# Side-chain swaps in a minibinder against HybG

The target was HybG from Kluyvera ascorbata, a hydrogenase maturation factor. Its site combined a largely nonpolar strand surface with the N-terminus, neighboring loops and a helix.

Target sequence: MCIGVPGKIVAVGESIHEPAWVEINAIKRQINLSLVCENSPQELLGCWVLVHVGFAMSIIDEDEAGNIMEILKKISGEAIIP

Starting binder, 79 residues: SSDELFRLVVKTVKKAFTRLMRKSGNKEAIRKMIKMISEVKNPEELEKVIYELADSLKKDGIDEELVEIFLFPVLAMVQ

A model of the two together, with the target as the first chain:
């Protein structure tokens, strides 16, 4: 099971058929917006999304992004356990 | 914990299906889907519910190609 990683939409095209880009840890990657785009991709510019297998899975806010990052950190074993 | 991860995956899948099903305008189907997904206890049950919902959407006239594009990333999250 994998939840994916938080990323921010930094570039979109004029339509869903043109490339869109998400930034994850300062790295930009292409992303498919088909699951989250309702009207136009411009609405998603600057939004945080959960990224999995090249798809934006859901729109998230900063609190959700922070919570997911904390969970991913625990799974990776980077948290120190007393 | 694995329980926290499972709950986040369930929440994400529920949001994704809600967005897809909103296109049909069938509010009763959305309520039923939310209940089905909320009752799953483990990834195996969630996977079964995902397949059942995908089949139901095809039968309700949602474009089959759209359902398949949606299904791939959602199933990849659960396995």
């Amino acid at each position: 099971m994998c939840i994916g990683v938080p990323g921010k939409i930094v570039a979109v095209g004029e339509s869903i058929h043109e490339p869109a880009w998400v930034e994850i840890n300062a790295i930009k990657r292409q992303i498919n917006l088909s699951l989250v785009c309702e009207n136009s991709p411009q609405e998603l510019l600057g939004c945080w999304v959960l990224v999995h297998v090249g798809f934006a899975m859901s729109i998230i806010d900063e609190d959700e992004a922070g919570n997911i990052m904390e969970i991913l950190k625990k799974i990776s074993g980077e948290a120190i356990i007393p | 914990s694995s329980d926290e991860l499972f709950r986040l995956v369930v929440k994400t899948v529920k949001k994704a299906f809600t967005r897809l099903m909103r296109k049909s305008g069938n509010k009763e189907a959305i309520r039923k889907m939310i209940k089905m997904i909320s009752e799953v206890k483990n990834p195996e049950e969630l996977e079964k519910v995902i397949y059942e919902l995908a089949d139901s959407l095809k039968k309700d006239g949602i474009d089959e190609e759209l359902v398949e594009i949606f299904l791939f990333p959602v199933l990849a999250m659960v396995q």

Every structure and outcome here was computed, and none was measured.

Binder helix 1 initially ran from target Met1, Ile3 and Ile75, past Leu50, to the acidic Glu64 and Glu38. Binder helix 4 lay against target Leu35, His52, Val53, Phe55 and Met57. All swaps were made in the binder and judged against the running best.

## Step 1: p.Leu5Phe/p.Met77Phe

This pair was predicted to be strongly deleterious, and the binder could not be placed reliably. Binder Leu5 had contacted target Met1, Ile3 and Ile75, while binder Met77 had nestled among target Ile3, His52 and Met57. A rigid ring may have been too bulky at either position.

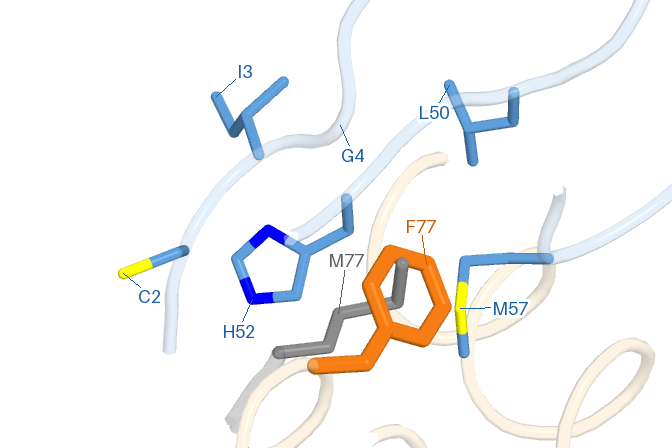
Binder p.Met77Phe near target Ile3, His52 and Met57, with the old side chain gray, the new one orange and target residues blue. Dashes in these pictures mark polar contacts in a single prediction; the text counts only contacts that most of the models share.

## Step 2: p.Thr12Glu/p.Val78Glu/p.Gln79Met

Computed binding fell sharply with these swaps, leaving no trustworthy pose. Binder Thr12 had rested on target Leu50, whereas binder Val78 and Gln79 had only grazed target Met1. Burying a carboxylate at position 12 was a plausible, unproven cause.

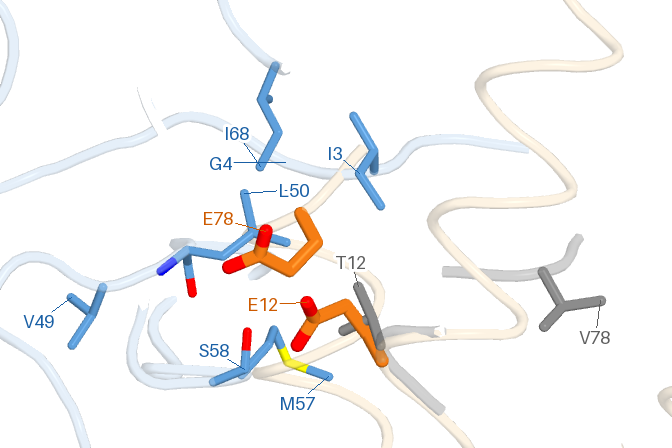
Binder p.Thr12Glu/p.Val78Glu laid onto the earlier pose, with target Ile3, Leu50 and Met57.

## Step 3: p.Thr12Met/p.Pro43Asn

The two swaps made the modelled interaction much weaker. Binder Met12 reached target Ile3 as well as Leu50, and binder Asn43 kept proline's contact with target Met1, but binder Pro73 left target Leu35. Crowding at 12 or lost rigidity at 43 may have outweighed the added contact.

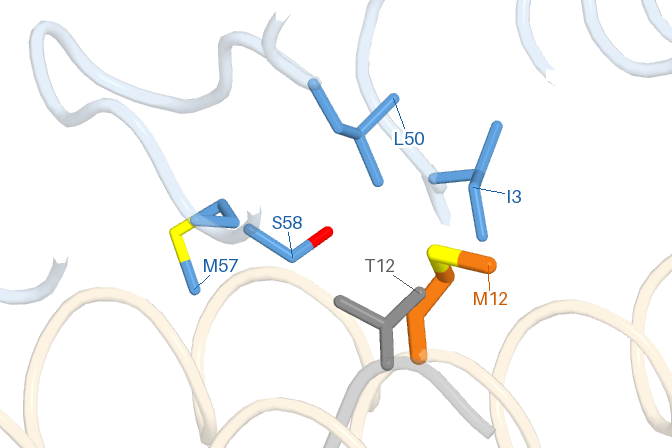
Binder p.Thr12Met beside target Ile3, Leu50 and Met57.

## Step 4: p.Arg19Met/p.Phe72Ile/p.Ala76Pro

With this trio the modelled interface deteriorated severely, and the pose became uncertain. Methionine could not reproduce binder Arg19's salt bridge to target Glu38 or its hydrogen bond to the target Val36 backbone. Binder Phe72 and Ala76 had both touched target Val53, and proline might have distorted their helix.

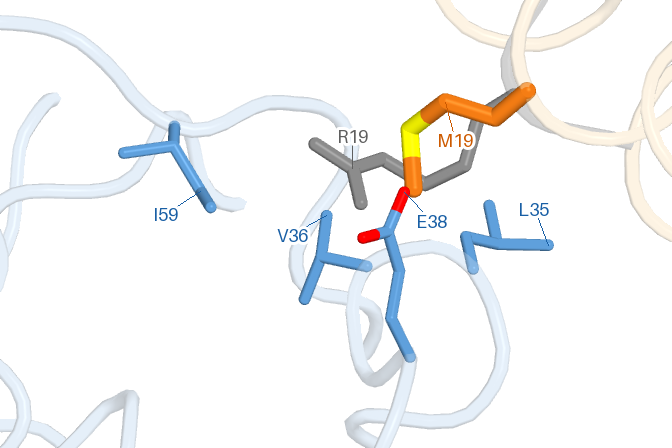
Binder p.Arg19Met overlaid on the earlier pose, near target Val36, Glu38 and Ile59.

## Step 5: p.Leu5Met/p.Leu8Ile

This pair was predicted to boost binding and became the running best. Binder Met5 kept target Ile3 and Ile75 but lost Met1, and binder Ile8 kept target Ile3 and Ile68 but lost Ile71. Binder Thr12 gained target Met57. The reshaped side chains perhaps seated helix 1 better.

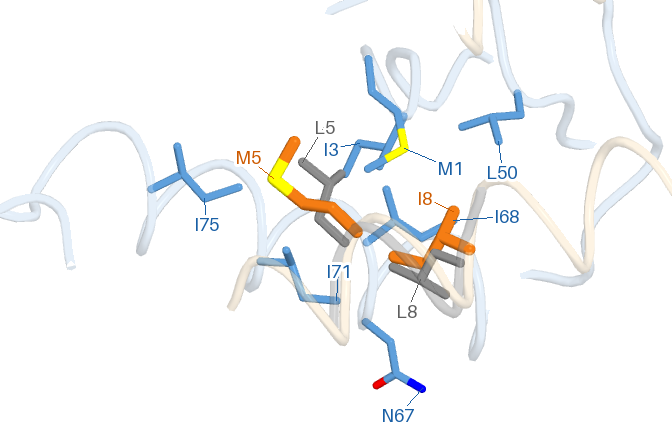
Binder p.Leu5Met/p.Leu8Ile with target Ile3, Ile68, Ile71 and Ile75.

## Step 6: p.Arg22Val/p.Pro73Glu

Computed binding went down, and both swaps were dropped. Binder Val22 lost arginine's salt bridge to target Glu38. Binder Glu73 hydrogen-bonded to target His52 but gave up Leu35, and its charge probably sat poorly against nonpolar target Phe55 and Met57.

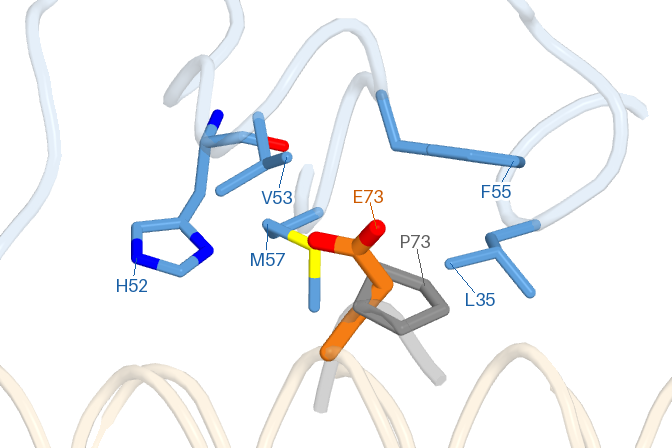
Binder p.Pro73Glu among target Leu35, His52, Phe55 and Met57.

## Step 7: p.Val9Ile/p.Ala76Ser

These swaps were predicted to be neutral and were not kept. Binder Ile9 added target Cys2 to valine's contacts with Met1 and Ile3. Binder Ser76 exchanged packing against target Val53 for a side-chain hydrogen bond to His52, possibly an even trade.

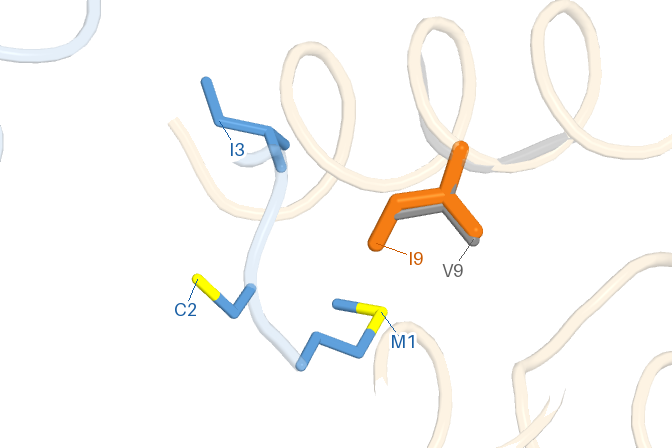
Binder p.Val9Ile next to target Met1, Cys2 and Ile3.

## Step 8: p.Ala16Gln/p.Ser38Asp

The modelled interaction got stronger, and both swaps were carried forward. Binder Ala16 had scarcely reached target Met57, whereas Gln16 hydrogen-bonded to the backbones of target Leu35 and Met57 and leaned on Leu35. Binder position 38 made no lasting target contact before or after, so glutamine's reach and amide seemed the likelier cause.

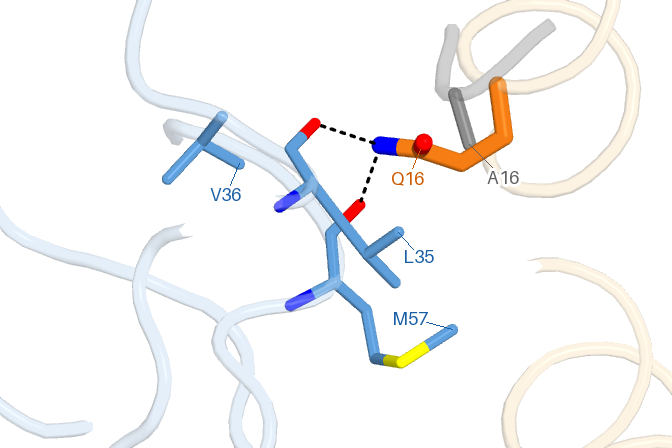
Binder p.Ala16Gln beside target Leu35, Val36 and Met57.

## Step 9: p.Ser2Met/p.Pro73Met

The two methionines were predicted to diminish binding greatly. Binder position 2 still only brushed target Met1. Binder Met73 added target Val53 to proline's contacts, but binder Phe72 lost target Val53 and Phe55, and binder Ala76 also lost Val53. The longer side chain may have displaced its neighbors in this variant.

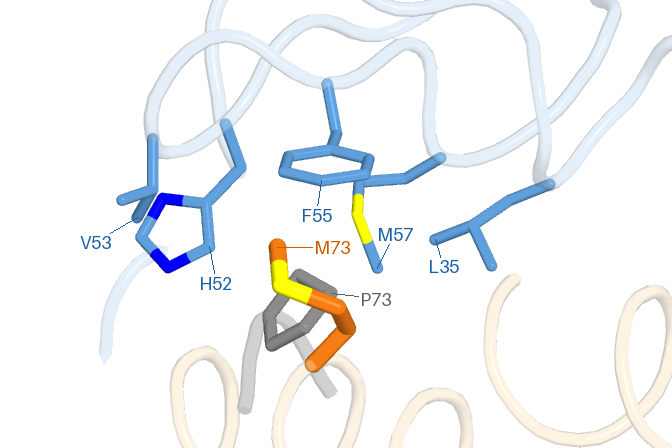
Binder p.Pro73Met with target Leu35, Val53, Phe55 and Met57.

## Step 10: p.Glu4Gln/p.Pro73Met/p.Val78Leu

Computed binding held about level with this trio, so the running best stood. Binder Met73 gained target His52 and Val53 but lost Leu35. Binder Gln4 stayed on target Ile71, and binder Leu78 hardly touched target Met1. Gains and losses elsewhere may have balanced: binder Lys15 formed a salt bridge with target Glu64, while binder Gln16 lost its hydrogen bond to target Met57.

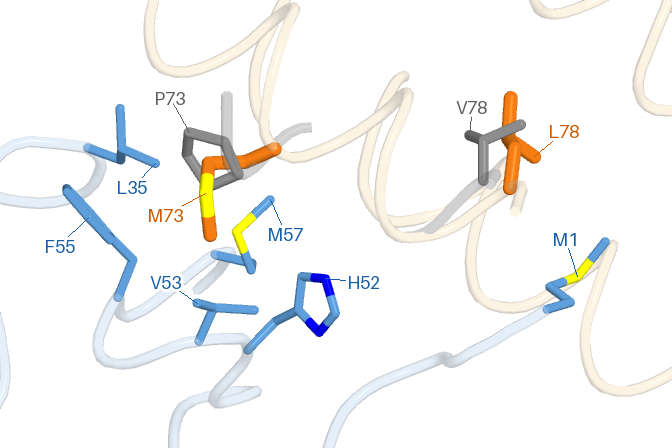
Binder p.Pro73Met/p.Val78Leu with target Met1, His52, Val53 and Phe55.

## Step 11: p.Arg22Lys/p.Pro73Met

Under these swaps the modelled interface deteriorated sharply. Neither residue at binder position 22 engaged the target steadily. Binder Met73 added target His52 and Val53, while binder Phe72 lost target Val53 and Phe55, as in step 9 but not step 10. Methionine's effect appeared to depend on its companions.

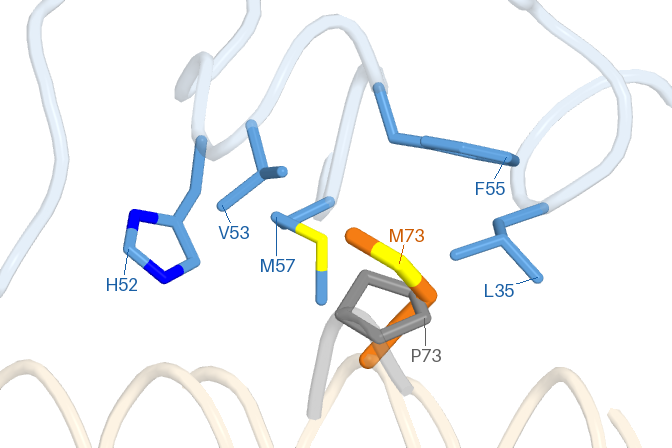
Binder p.Pro73Met near target His52, Val53 and Phe55.

## Step 12: p.Val74Asn/p.Ala76Ser

This combination was predicted to be deleterious. Binder Asn74, like valine, only skimmed target Met57, and binder Ser76 added a hydrogen bond and packing with target His52. The cost may have lain elsewhere, as binder Gln16 and Arg19 lost hydrogen bonds to target Leu35 and Ser34, respectively.

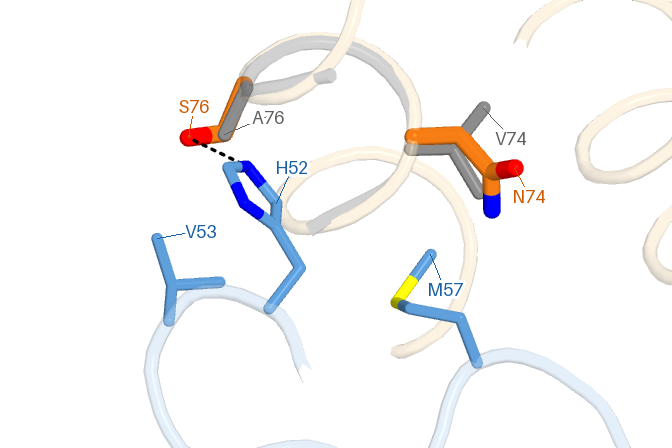
Binder p.Val74Asn/p.Ala76Ser beside target His52, Val53 and Met57.

## Step 13: p.Thr12Ile/p.Lys15Leu/p.Met77Phe

Computed binding dropped steeply with these swaps, and no dependable pose emerged. Binder Thr12 had rested on target Met57, and binder Lys15 had made only faint contact. As in step 1, phenylalanine replaced binder Met77, suggesting a poor fit among target Ile3, His52 and Met57, though neither step isolated it.

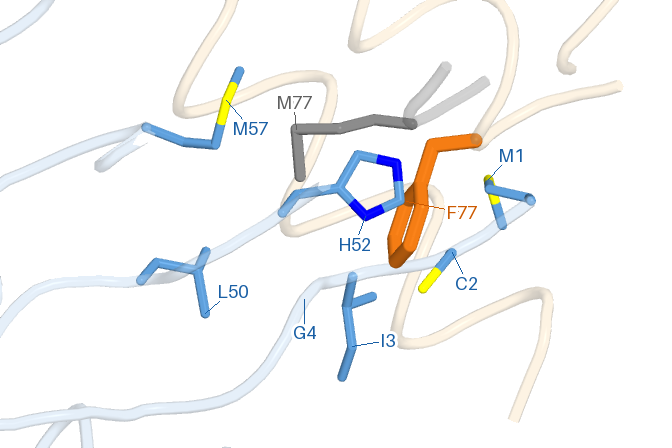
Binder p.Met77Phe superimposed on the earlier pose, with target Ile3, His52 and Met57.

## Step 14: p.Val9Ile/p.Met77Gln

The modelled interaction became far weaker with this pair. Binder Ile9 again added target Cys2. Binder Gln77 kept the backbone hydrogen bond to target Cys2 and contact with Met57, but lost Ile3 and His52. Since Ile9 had been tolerated in step 7, a polar amide in methionine's niche was the likelier problem.

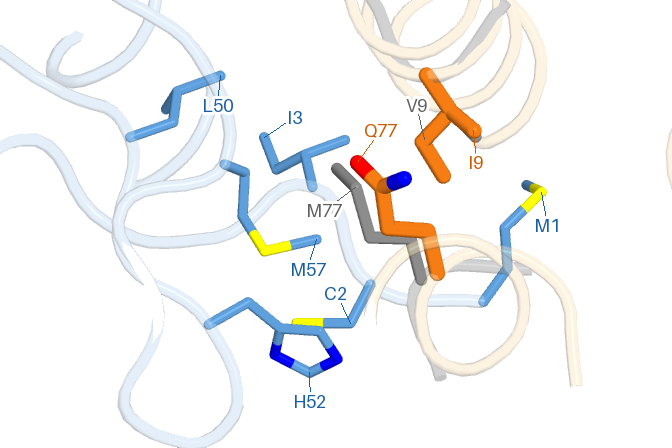
Binder p.Val9Ile/p.Met77Gln with target Cys2, Ile3, His52 and Met57.

## Step 15: p.Pro73Met/p.Val74Asn

Together these swaps improved the modelled interface, giving a new running best. Binder Met73 added target His52 and Val53 while retaining Leu35, Phe55 and Met57, and binder Asn74 remained peripheral. Binder Lys15 engaged target Ser58 and Glu64, and binder Leu20 reached target Leu35. Each swap had fared worse in other company, so they may have cooperated, although the contacts did not show how.

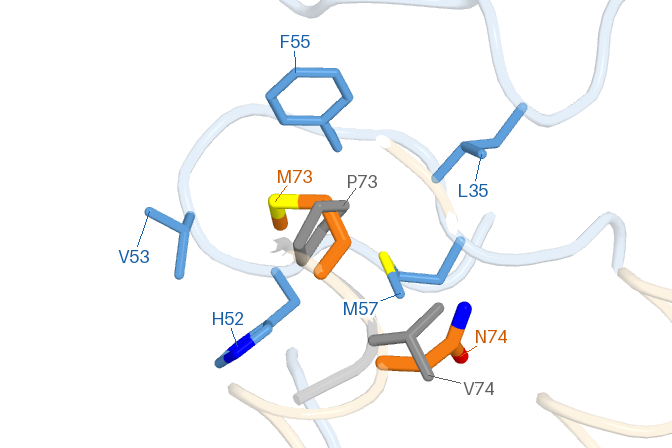
Binder p.Pro73Met/p.Val74Asn among target Leu35, His52, Val53, Phe55 and Met57.

## Step 16: p.Val9Ile/p.Ala76Ser/p.Val78Leu

This trio was predicted to be beneficial and was carried forward. Binder Ala76 had by now only grazed target His52, and Ser76 hydrogen-bonded to it. Binder Ile9 and Leu78 gained no partners, but binder Lys23 formed a hydrogen bond with target Asn39. Unlike in step 7, serine sacrificed no packing, which might explain the difference, though Leu78 could also have contributed.

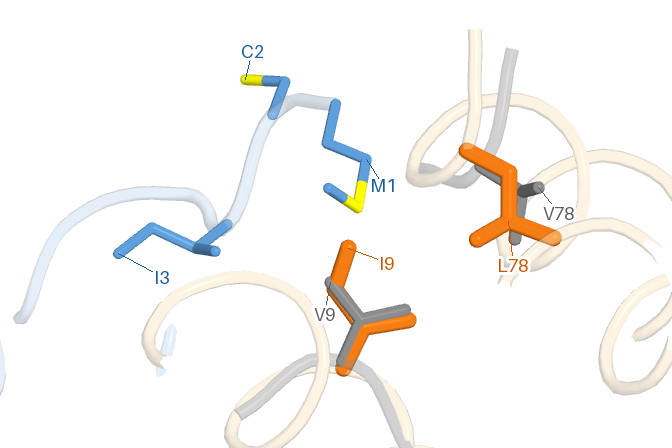
Binder p.Val9Ile/p.Val78Leu near target Met1, Cys2 and Ile3.

## Step 17: p.Glu4Asp/p.Ile69Val

These swaps left computed binding essentially unchanged and were not adopted. Binder Asp4 kept target Ile71 but lost the salt bridge to Lys74, suggesting that this bridge mattered little. Binder Val69 preserved isoleucine's contacts with target Leu35 and Phe55.

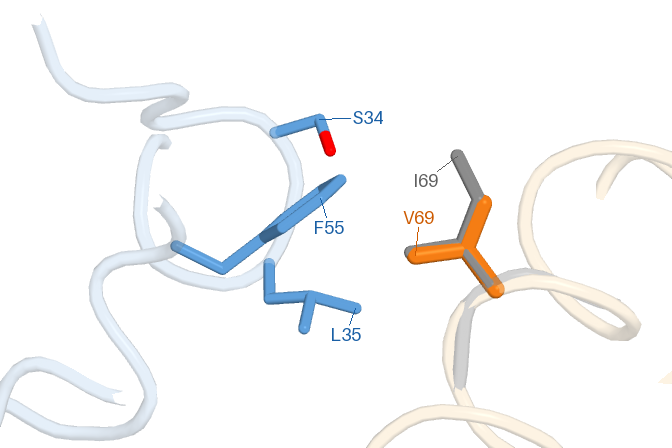
Binder p.Ile69Val beside target Ser34, Leu35 and Phe55.

## The resulting design

The overall best came from step 16, with predicted binding far above the start and a confidently modelled interface. It carried p.Leu5Met/p.Leu8Ile/p.Val9Ile/p.Ala16Gln/p.Ser38Asp/p.Pro73Met/p.Val74Asn/p.Ala76Ser/p.Val78Leu.

Final sequence: SSDEMFRIIVKTVKKQFTRLMRKSGNKEAIRKMIKMIDEVKNPEELEKVIYELADSLKKDGIDEELVEIFLFMNLSMLQ

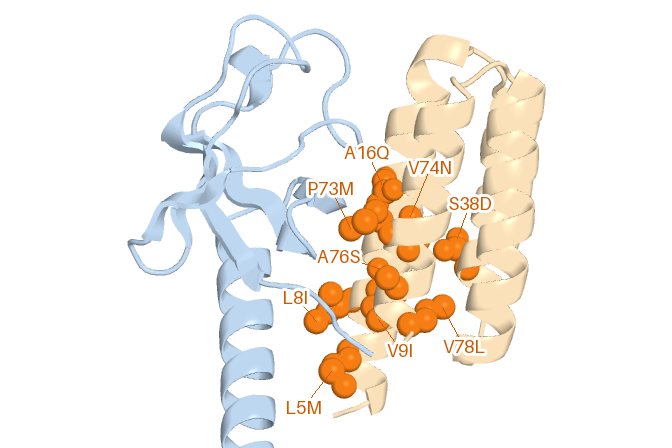
The final complex, with the target pale blue, the binder pale orange and side chains that differ from the start as orange spheres.

## What HybG wants from a binder

Because swaps always came in groups, preferences at single positions remained inferences. On binder helix 1, the predictions favored aliphatic side chains at 5, 8 and 9 around target Ile3, a small threonine at 12 against target Leu50 and Met57, and glutamine at 16 to reach the target backbone. Basic binder residues at 11, 15, 19 and 22 complemented target Glu64 and Glu38.

On binder helix 4, they favored flexible, nonpolar Met77 among target Ile3, His52 and Met57. Binder Met73 across target Leu35, Val53 and Phe55 was favored only alongside binder Asn74, and binder Ser76 facing target His52 only once that pair was present.

The predictions disfavored variants with phenylalanine or glutamine at binder position 77, larger or charged residues at 12, or glutamate at 73, as well as the one that removed Arg19 and put proline at 76.